Side-chain substitutions in a minibinder against a Chlorobiales glutaredoxin domain

The target was a glutaredoxin domain-containing protein from Chlorobiales, and the binder was an 86-residue minibinder.

Target sequence: MDRKIVMYSTTWCPDCHRTERILNEQKIAFEKVDIEAEPAAAEIVMKHANGKRVVPTLVWNEQGSEKVLLNPRPAQLLEALGVA

Starting binder sequence: MRYKVTYTGYKRPVILDDRAPGMSISVDGDRVIVYMYDSYNDRHWLITFDPQPDGRAKAIAEGLPEPDAPEPDRKVEMDARIERLN

Structure prediction before any mutation:
Amino acid sequence: MDRKIVMYSTTWCPDCHRTERILNEQKIAFEKVDIEAEPAAAEIVMKHANGKRVVPTLVWNEQGSEKVLLNPRPAQLLEALGVA
Amino acid sequence: MRYKVTYTGYKRPVILDDRAPGMSISVDGDRVIVYMYDSYNDRHWLITFDPQPDGRAKAIAEGLPEPDAPEPDRKVEMDARIERLN
């Protein structure tokens, strides 16, 4: 696995907890960033999400291309990560 | 009513305060029931904390597609520690 996934999240967000659980179940490594603790991270999310603080937001590079998922449903997450 | 919640996997606790905009808290027996507005994703959550031994709680968050929707469209289980503050 050569992906370095960053998951932008908040502590209280149920969707963040669900996404984290799926990543852990699939043994996919990621870095979790709390956008309320790190204002610069919130700015990154808003840049990808048209000015909204969408959580969870996942960002990684794949073959030189930046990939972004904005609060994906479980099926969308698994498909994007090549886990059917 | 105010509660301190620490969700498993996160260091920073959350203060749930029924005076905060978009939040209400009620108690049903030993359960704490929180209705909250998630302005980040524009979603309403009904979260039920069921207390466990040793100060832990199992939390079930039900996402509502609209305010006052009769059925949730999303359900998430979380583990937490919850403490009444006042």
């Amino acid at each position: 696995m050569d992906r370095k996934i960053v998951m932008y999240s908040t502590t209280w967000c149920p969707d963040c907890h669900r996404t984290e659980r799926i990543l852990n179940e699939q043994k996919i490594a990621f870095e979790k960033v709390d956008i309320e603790a790190e204002p610069a991270a919130a700015e990154i999310v808003m840049k990808h999400a048209n000015g909204k603080r969408v959580v969870p937001t996942l960002v990684w590079n794949e073959q030189g291309s930046e990939k972004v998922l904005l609060n994906p449903r479980p099926a969308q997450l698994l498909e994007a990560l090549g886990v059917a | 009513m105010r509660y301190k919640v620490t969700y498993t996997g996160y260091k920073r606790p959350v203060i749930l305060d029924d005076r905060a905009p978009g939040m209400s808290i009620s108690v049903d027996g030993d359960r704490v029931i929180v209705y909250m507005y998630d302005s980040y994703n524009d979603r309403h959550w009904l979260i039920t904390f069921d207390p466990q031994p040793d100060g832990r709680a199992k939390a079930i968050a039900e996402g509502l597609p609209e305010p006052d929707a009769p059925e949730p469209d999303r359900k998430v289980e979380m583990d937490a520690r919850i403490e009444r503050l006042n």

The site centered on the target's loop residues Thr10, Thr11 and Trp12 and the adjoining helix bearing Pro14, Asp15, His17 and Arg18. Charged target residues, including Arg21, Lys32, Asp34 and Glu36, lay around it. All structures and binding effects described here were predicted by computation, and none was measured. Each mutant was compared with its parent, the best design up to that point.

The first mutant combined W45F and P65D, and computed binding went up. On the binder's fifth strand, Trp45 had rested against target Pro14 and Asp15, while the smaller phenylalanine touched only Pro14. Binder Met36 also reached that proline, although binder Arg74 lost its salt bridge to target Asp15. Loop position 65 made no lasting contact in either form. A better nonpolar fit around the proline may have helped, but neither substitution was tested alone. Both were carried forward.

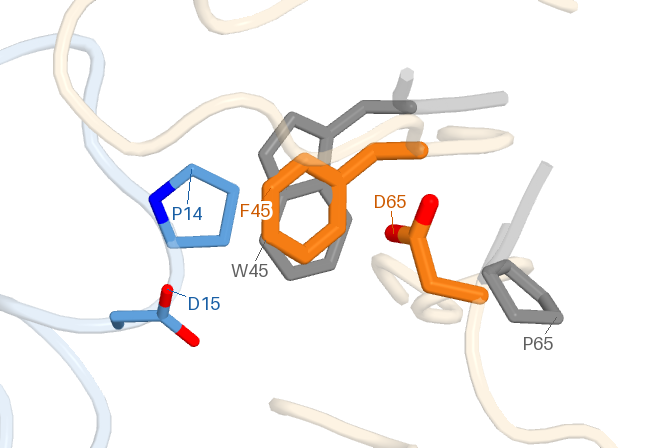
The W45F and P65D mutant near target Pro14 and Asp15, with old side chains gray, new ones orange and target residues blue. Only one of the repeated predictions is pictured each time, with dashes for its possible hydrogen bonds; the discussion ignores those that don't recur across predictions.

Y10E was favored by the calculation and joined the parent. The binder's loop tyrosine had hydrogen-bonded to target Ser9 and lain against Thr10, Thr11, His17 and Lys32. Glutamate still touched target Thr11 and His17 and formed a salt bridge with Lys32, though it sat near the like-charged Glu20. The gain could have come from the new charge pair or simply from removing a bulky ring.

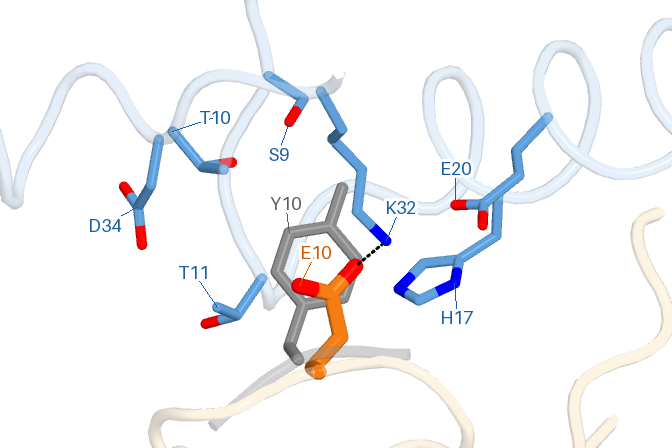
Y10E among target Ser9, Thr11, His17, Glu20 and Lys32.

With T8K and E77N together, computed binding stayed about the same, and the parent was retained. Binder loop position 8 had no persistent contact before or after. On the seventh strand, Glu77 had only grazed target Arg21, and asparagine made a backbone hydrogen bond to it without evident benefit.

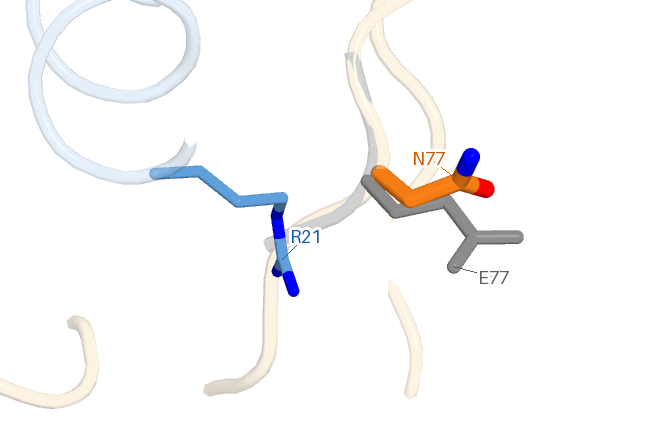
E77N beside target Arg21.

Pairing T8K with P51L also left computed binding essentially unchanged. Neither binder position, one in a loop and the other on the fifth strand, engaged the target with its old or new side chain.

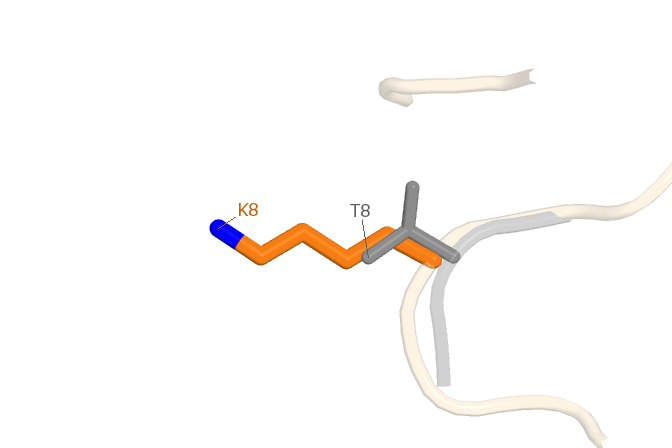
T8K, with no target residue near enough to draw.

The calculation was indifferent to E10G, so binder Glu10 stayed. Glycine gave up the contacts with target Thr11 and His17 and the salt bridge to Lys32, but also removed the charge near Glu20. Those effects may have cancelled, and the earlier gain may have owed more to losing tyrosine than to acquiring a salt bridge.

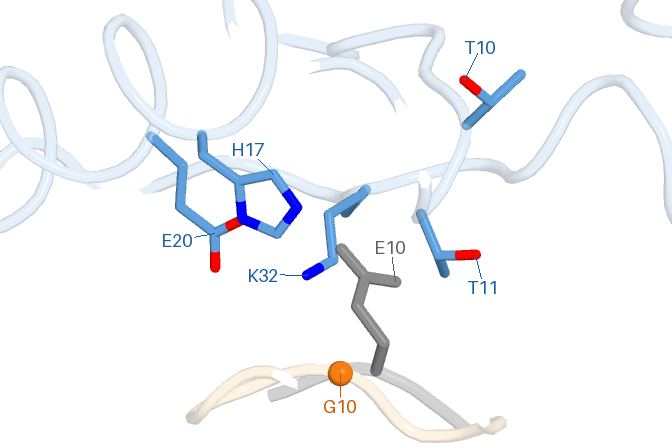
E10G with target Thr11, His17, Glu20 and Lys32.

The next mutant carried Y40E and the reversion F45W, and computed binding went down. The binder's loop residue Tyr40 had nestled among target Thr10, Trp12, Ile35, Arg53 and Val55 and hydrogen-bonded to Glu36. Glutamate reached only target Arg53, touching it and bonding to its backbone. Binder Trp45 again met target Pro14 and Asp15. Losing the tyrosine's broad aromatic surface was a likely cost, though the reversion may have contributed.

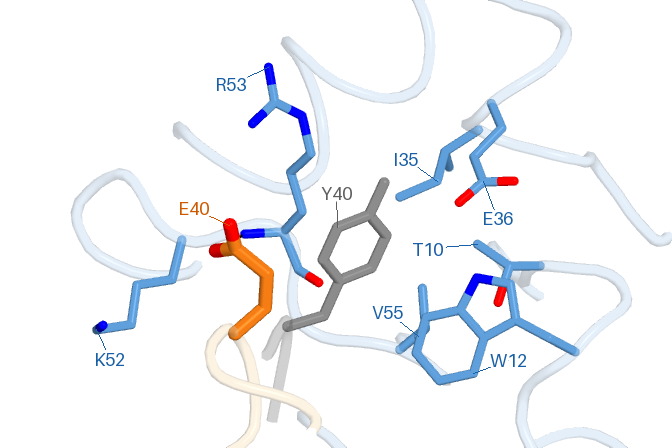
Y40E among target Trp12, Ile35, Glu36, Arg53 and Val55.

R12T with E77W made no appreciable difference to computed binding and was not kept. The binder's loop residue Arg12 had formed salt bridges with target Asp34 and Glu36, whereas threonine merely brushed Thr11. Binder Trp77 leaned on target Arg21, and binder Met36 lost touch with target Trp12. Either the salt bridges were worth little, as is common for exposed pairs, or the new packing offset the losses.

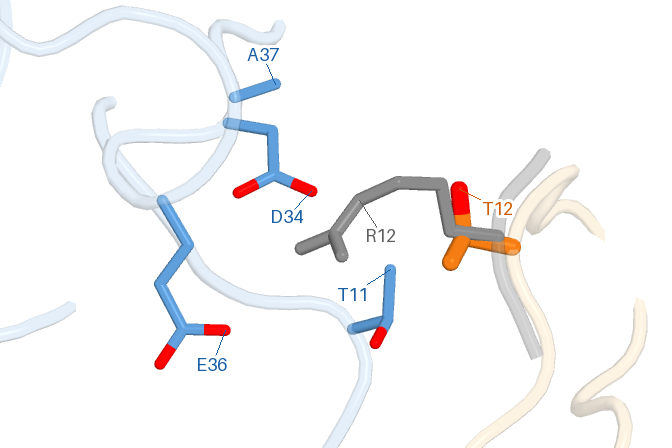
R12T near target Thr11, Asp34 and Glu36.

T8K alone was neutral in the calculation. As in both earlier pairings, the lysine found no stable partner on the target.

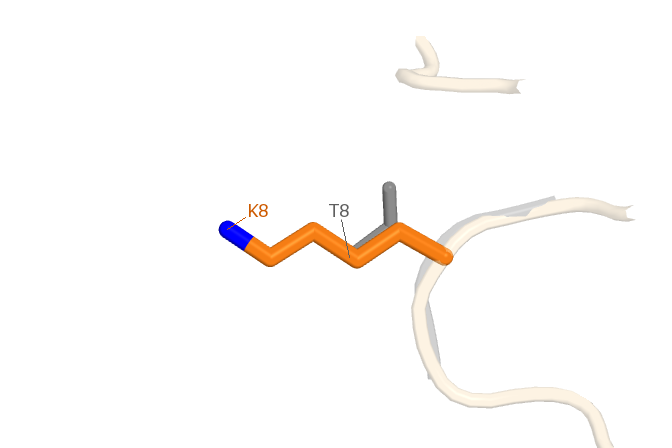
T8K on the binder, with no target residue in drawing range.

E77N alone left computed binding level with the parent. The backbone hydrogen bond to target Arg21 reappeared and again seemed to add little.

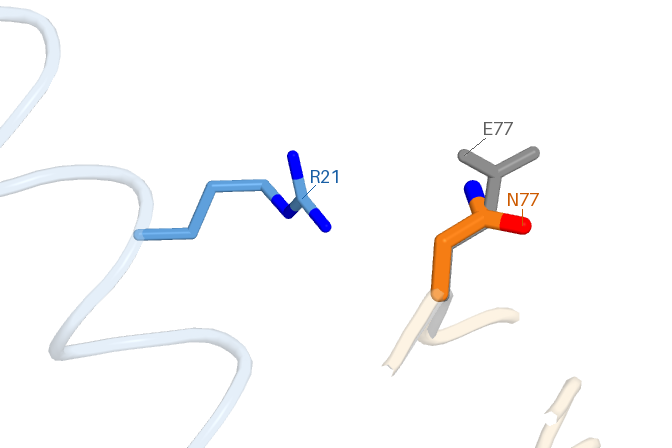
E77N and target Arg21.

P51L alone was neither favored nor disfavored by the calculation. Leucine, like proline, made no sustained contact with the target. None of these three single mutants replaced the parent.

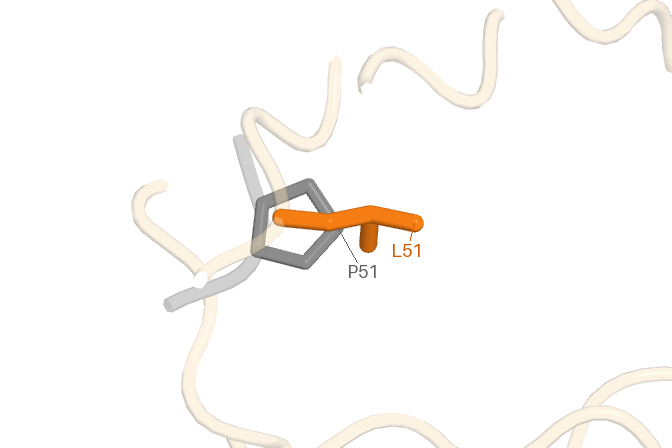
P51L, with no target residue close enough to show.

After M78H, computed binding held steady, and methionine was retained. Both side chains at this binder loop position lay against target His17, although binder Glu10 lost its contact with that residue. The imidazole ring apparently supplied enough surface to stand in for methionine.

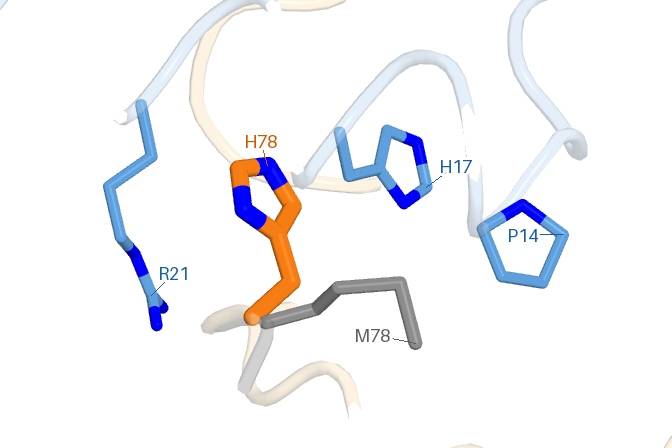
M78H near target Pro14, His17 and Arg21.

Y7N with M78N was strongly disfavored by the calculation. Binder Tyr7, on the first strand, and Met78 had both pressed against target His17, and the two short asparagines scarcely reached it. Binder Glu10 traded its packing on that histidine for a hydrogen bond and lost its salt bridge to target Lys32. Stripping two large side chains from around the histidine probably did the damage, though their shares could not be separated.

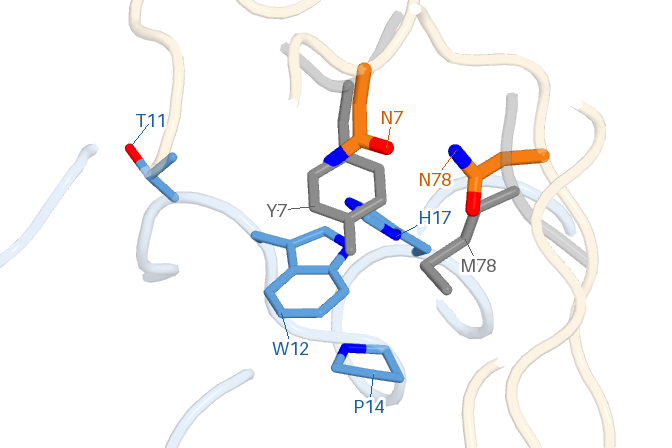
Y7N and M78N with target Thr11, Trp12, Pro14 and His17.

When E10K and R43M were combined, computed binding went down sharply. The mutant could not be placed reliably on the target, so only the parent's contacts offered clues. There, binder Glu10 paired with target Lys32, and binder Arg43, on the fifth strand, paired with target Asp15 while lying near Arg18. The substitutions would remove both salt bridges and could set two lysines side by side. Since glycine had been tolerated at position 10, repulsion or the loss of the arginine seemed likelier causes than the missing glutamate alone.

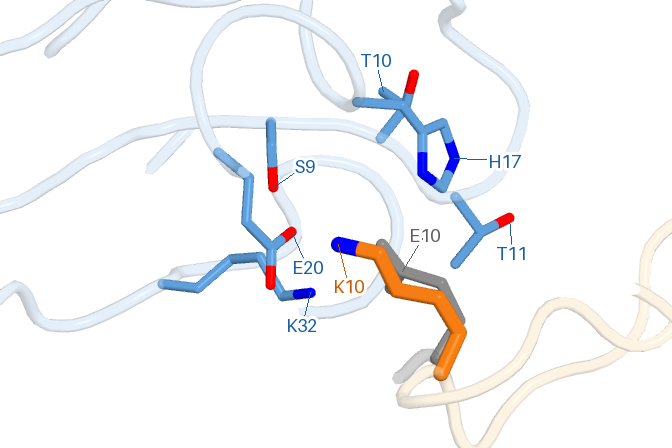
E10K laid onto the parent's pose, near target Thr11, His17, Glu20 and Lys32.

R12T with A61P produced a large drop in computed binding. Ala61, on the binder's sixth strand, had sat against target Pro14, and proline hardly touched it. Binder Thr12 met target Thr11 in place of the arginine's two salt bridges. Because R12T had been tolerated in another pairing, suspicion fell on the proline, which lacks a backbone amide hydrogen and can distort a strand, but A61P was not tested alone.

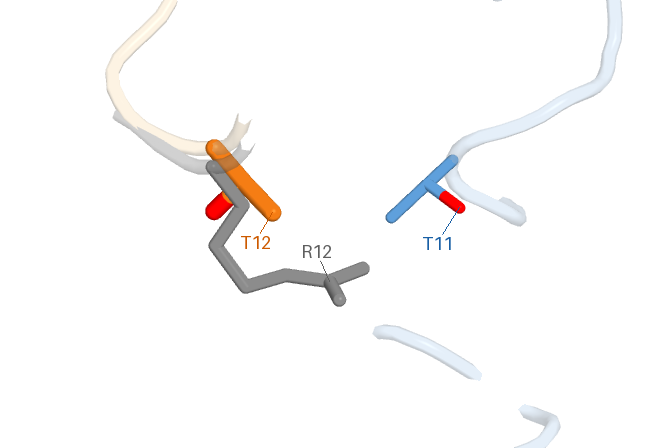
R12T beside target Thr11, with the parent binder laid onto the mutant's pose.

D38I and I47K together were heavily disfavored by the calculation, and no dependable model of the complex emerged. In the parent, Asp38 on the fourth strand touched target Trp12 and lay near the like-charged Asp15, while binder Ile47 on the fifth strand skimmed target Pro14. Lysine may have brought a charge too near this nonpolar patch, or isoleucine may have fitted poorly beside the tryptophan.

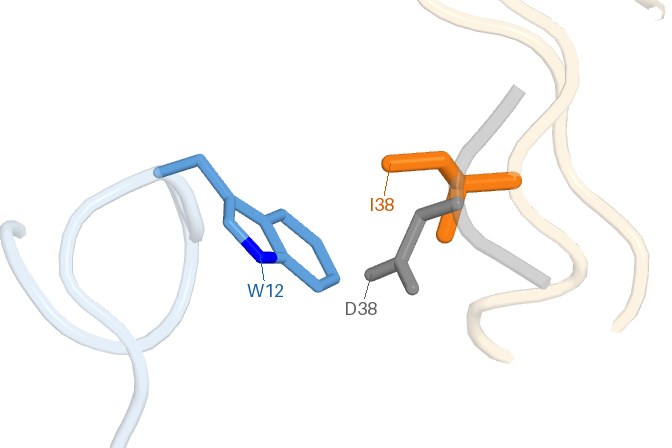
D38I laid onto the parent's pose, beside target Trp12.

P51L and E77N were then combined, and computed binding went up, making this mutant the parent. Each substitution had been neutral alone, and here neither new side chain held a contact with the target. Elsewhere, binder Tyr7 gained packing against target Trp12, as did binder Met78 against target Pro14. A subtle shift in how the binder sat was possible, but direct contacts did not explain the gain.

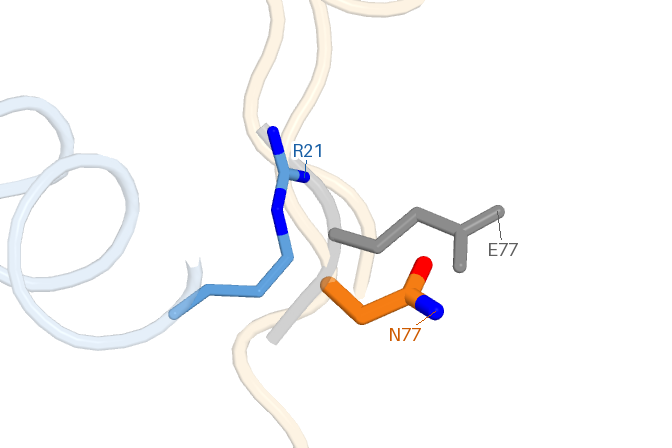
E77N shown with target Arg21.

M36F with V76Q sent computed binding down. Met36, on the binder's fourth strand, had spanned target Trp12 and Pro14, while the more rigid phenylalanine touched only Trp12. Val76, on the seventh strand, had contacted target Pro14, His17 and Arg18, and glutamine kept only Arg18. Binder Met78 also came away from the proline, so thinner nonpolar cover there was a plausible cause.

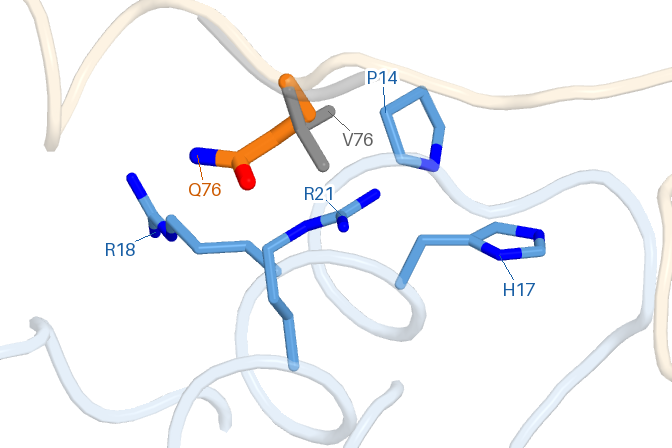
V76Q with target Pro14, His17, Arg18 and Arg21.

For A69Y with M78Y, computed binding fell steeply. Binder loop position 69 only grazed target Arg73 in either form. Binder Tyr78 kept target His17 but lost Pro14, as binder Val76 also left that proline and binder Tyr7 left target Trp12. The larger ring at position 78 may have displaced its neighbors, though an effect of A69Y could not be excluded.

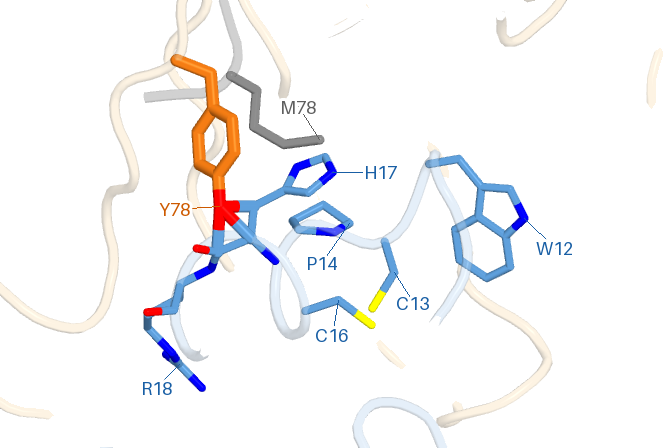
M78Y near target Trp12, Pro14, His17 and Arg18.

The best design overall carried Y10E, W45F, P51L, P65D and E77N. The calculation favored it by a wide margin over the start, and its interface was predicted with confidence.

Final binder sequence: MRYKVTYTGEKRPVILDDRAPGMSISVDGDRVIVYMYDSYNDRHFLITFDLQPDGRAKAIAEGLDEPDAPEPDRKVNMDARIERLN

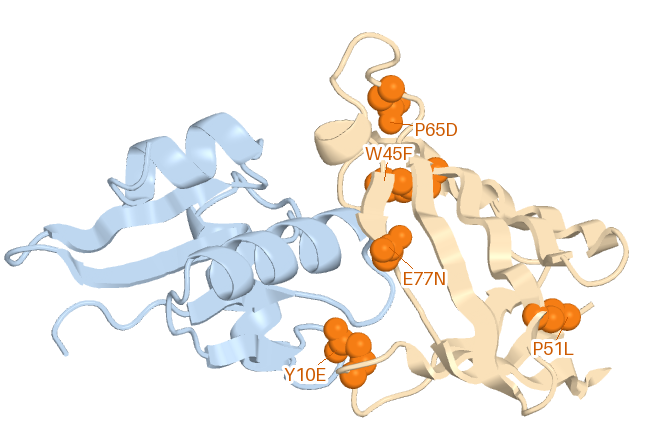
The final complex, with the target pale blue, the binder pale orange and side chains that differ from the start as orange spheres.

Taken together, the predictions favored close, largely nonpolar cover over target Trp12, Pro14 and His17. On the binder, that meant aromatic rings at Tyr7, Tyr40 and Phe45, flexible chains at Met36 and Met78 (where histidine was tolerated), and compact ones at Ala61 and Val76. Much of this evidence came from paired substitutions. At the rim, binder position 10 did better as glutamate or glycine than as tyrosine, binder Arg43 complemented target Asp15, and binder Leu51 and Asn77 helped only together. The calculation disfavored mutants that swapped large packing residues for short polar or charged ones, put proline at position 61 or tyrosine at 78, or introduced lysine near target Lys32 or Pro14.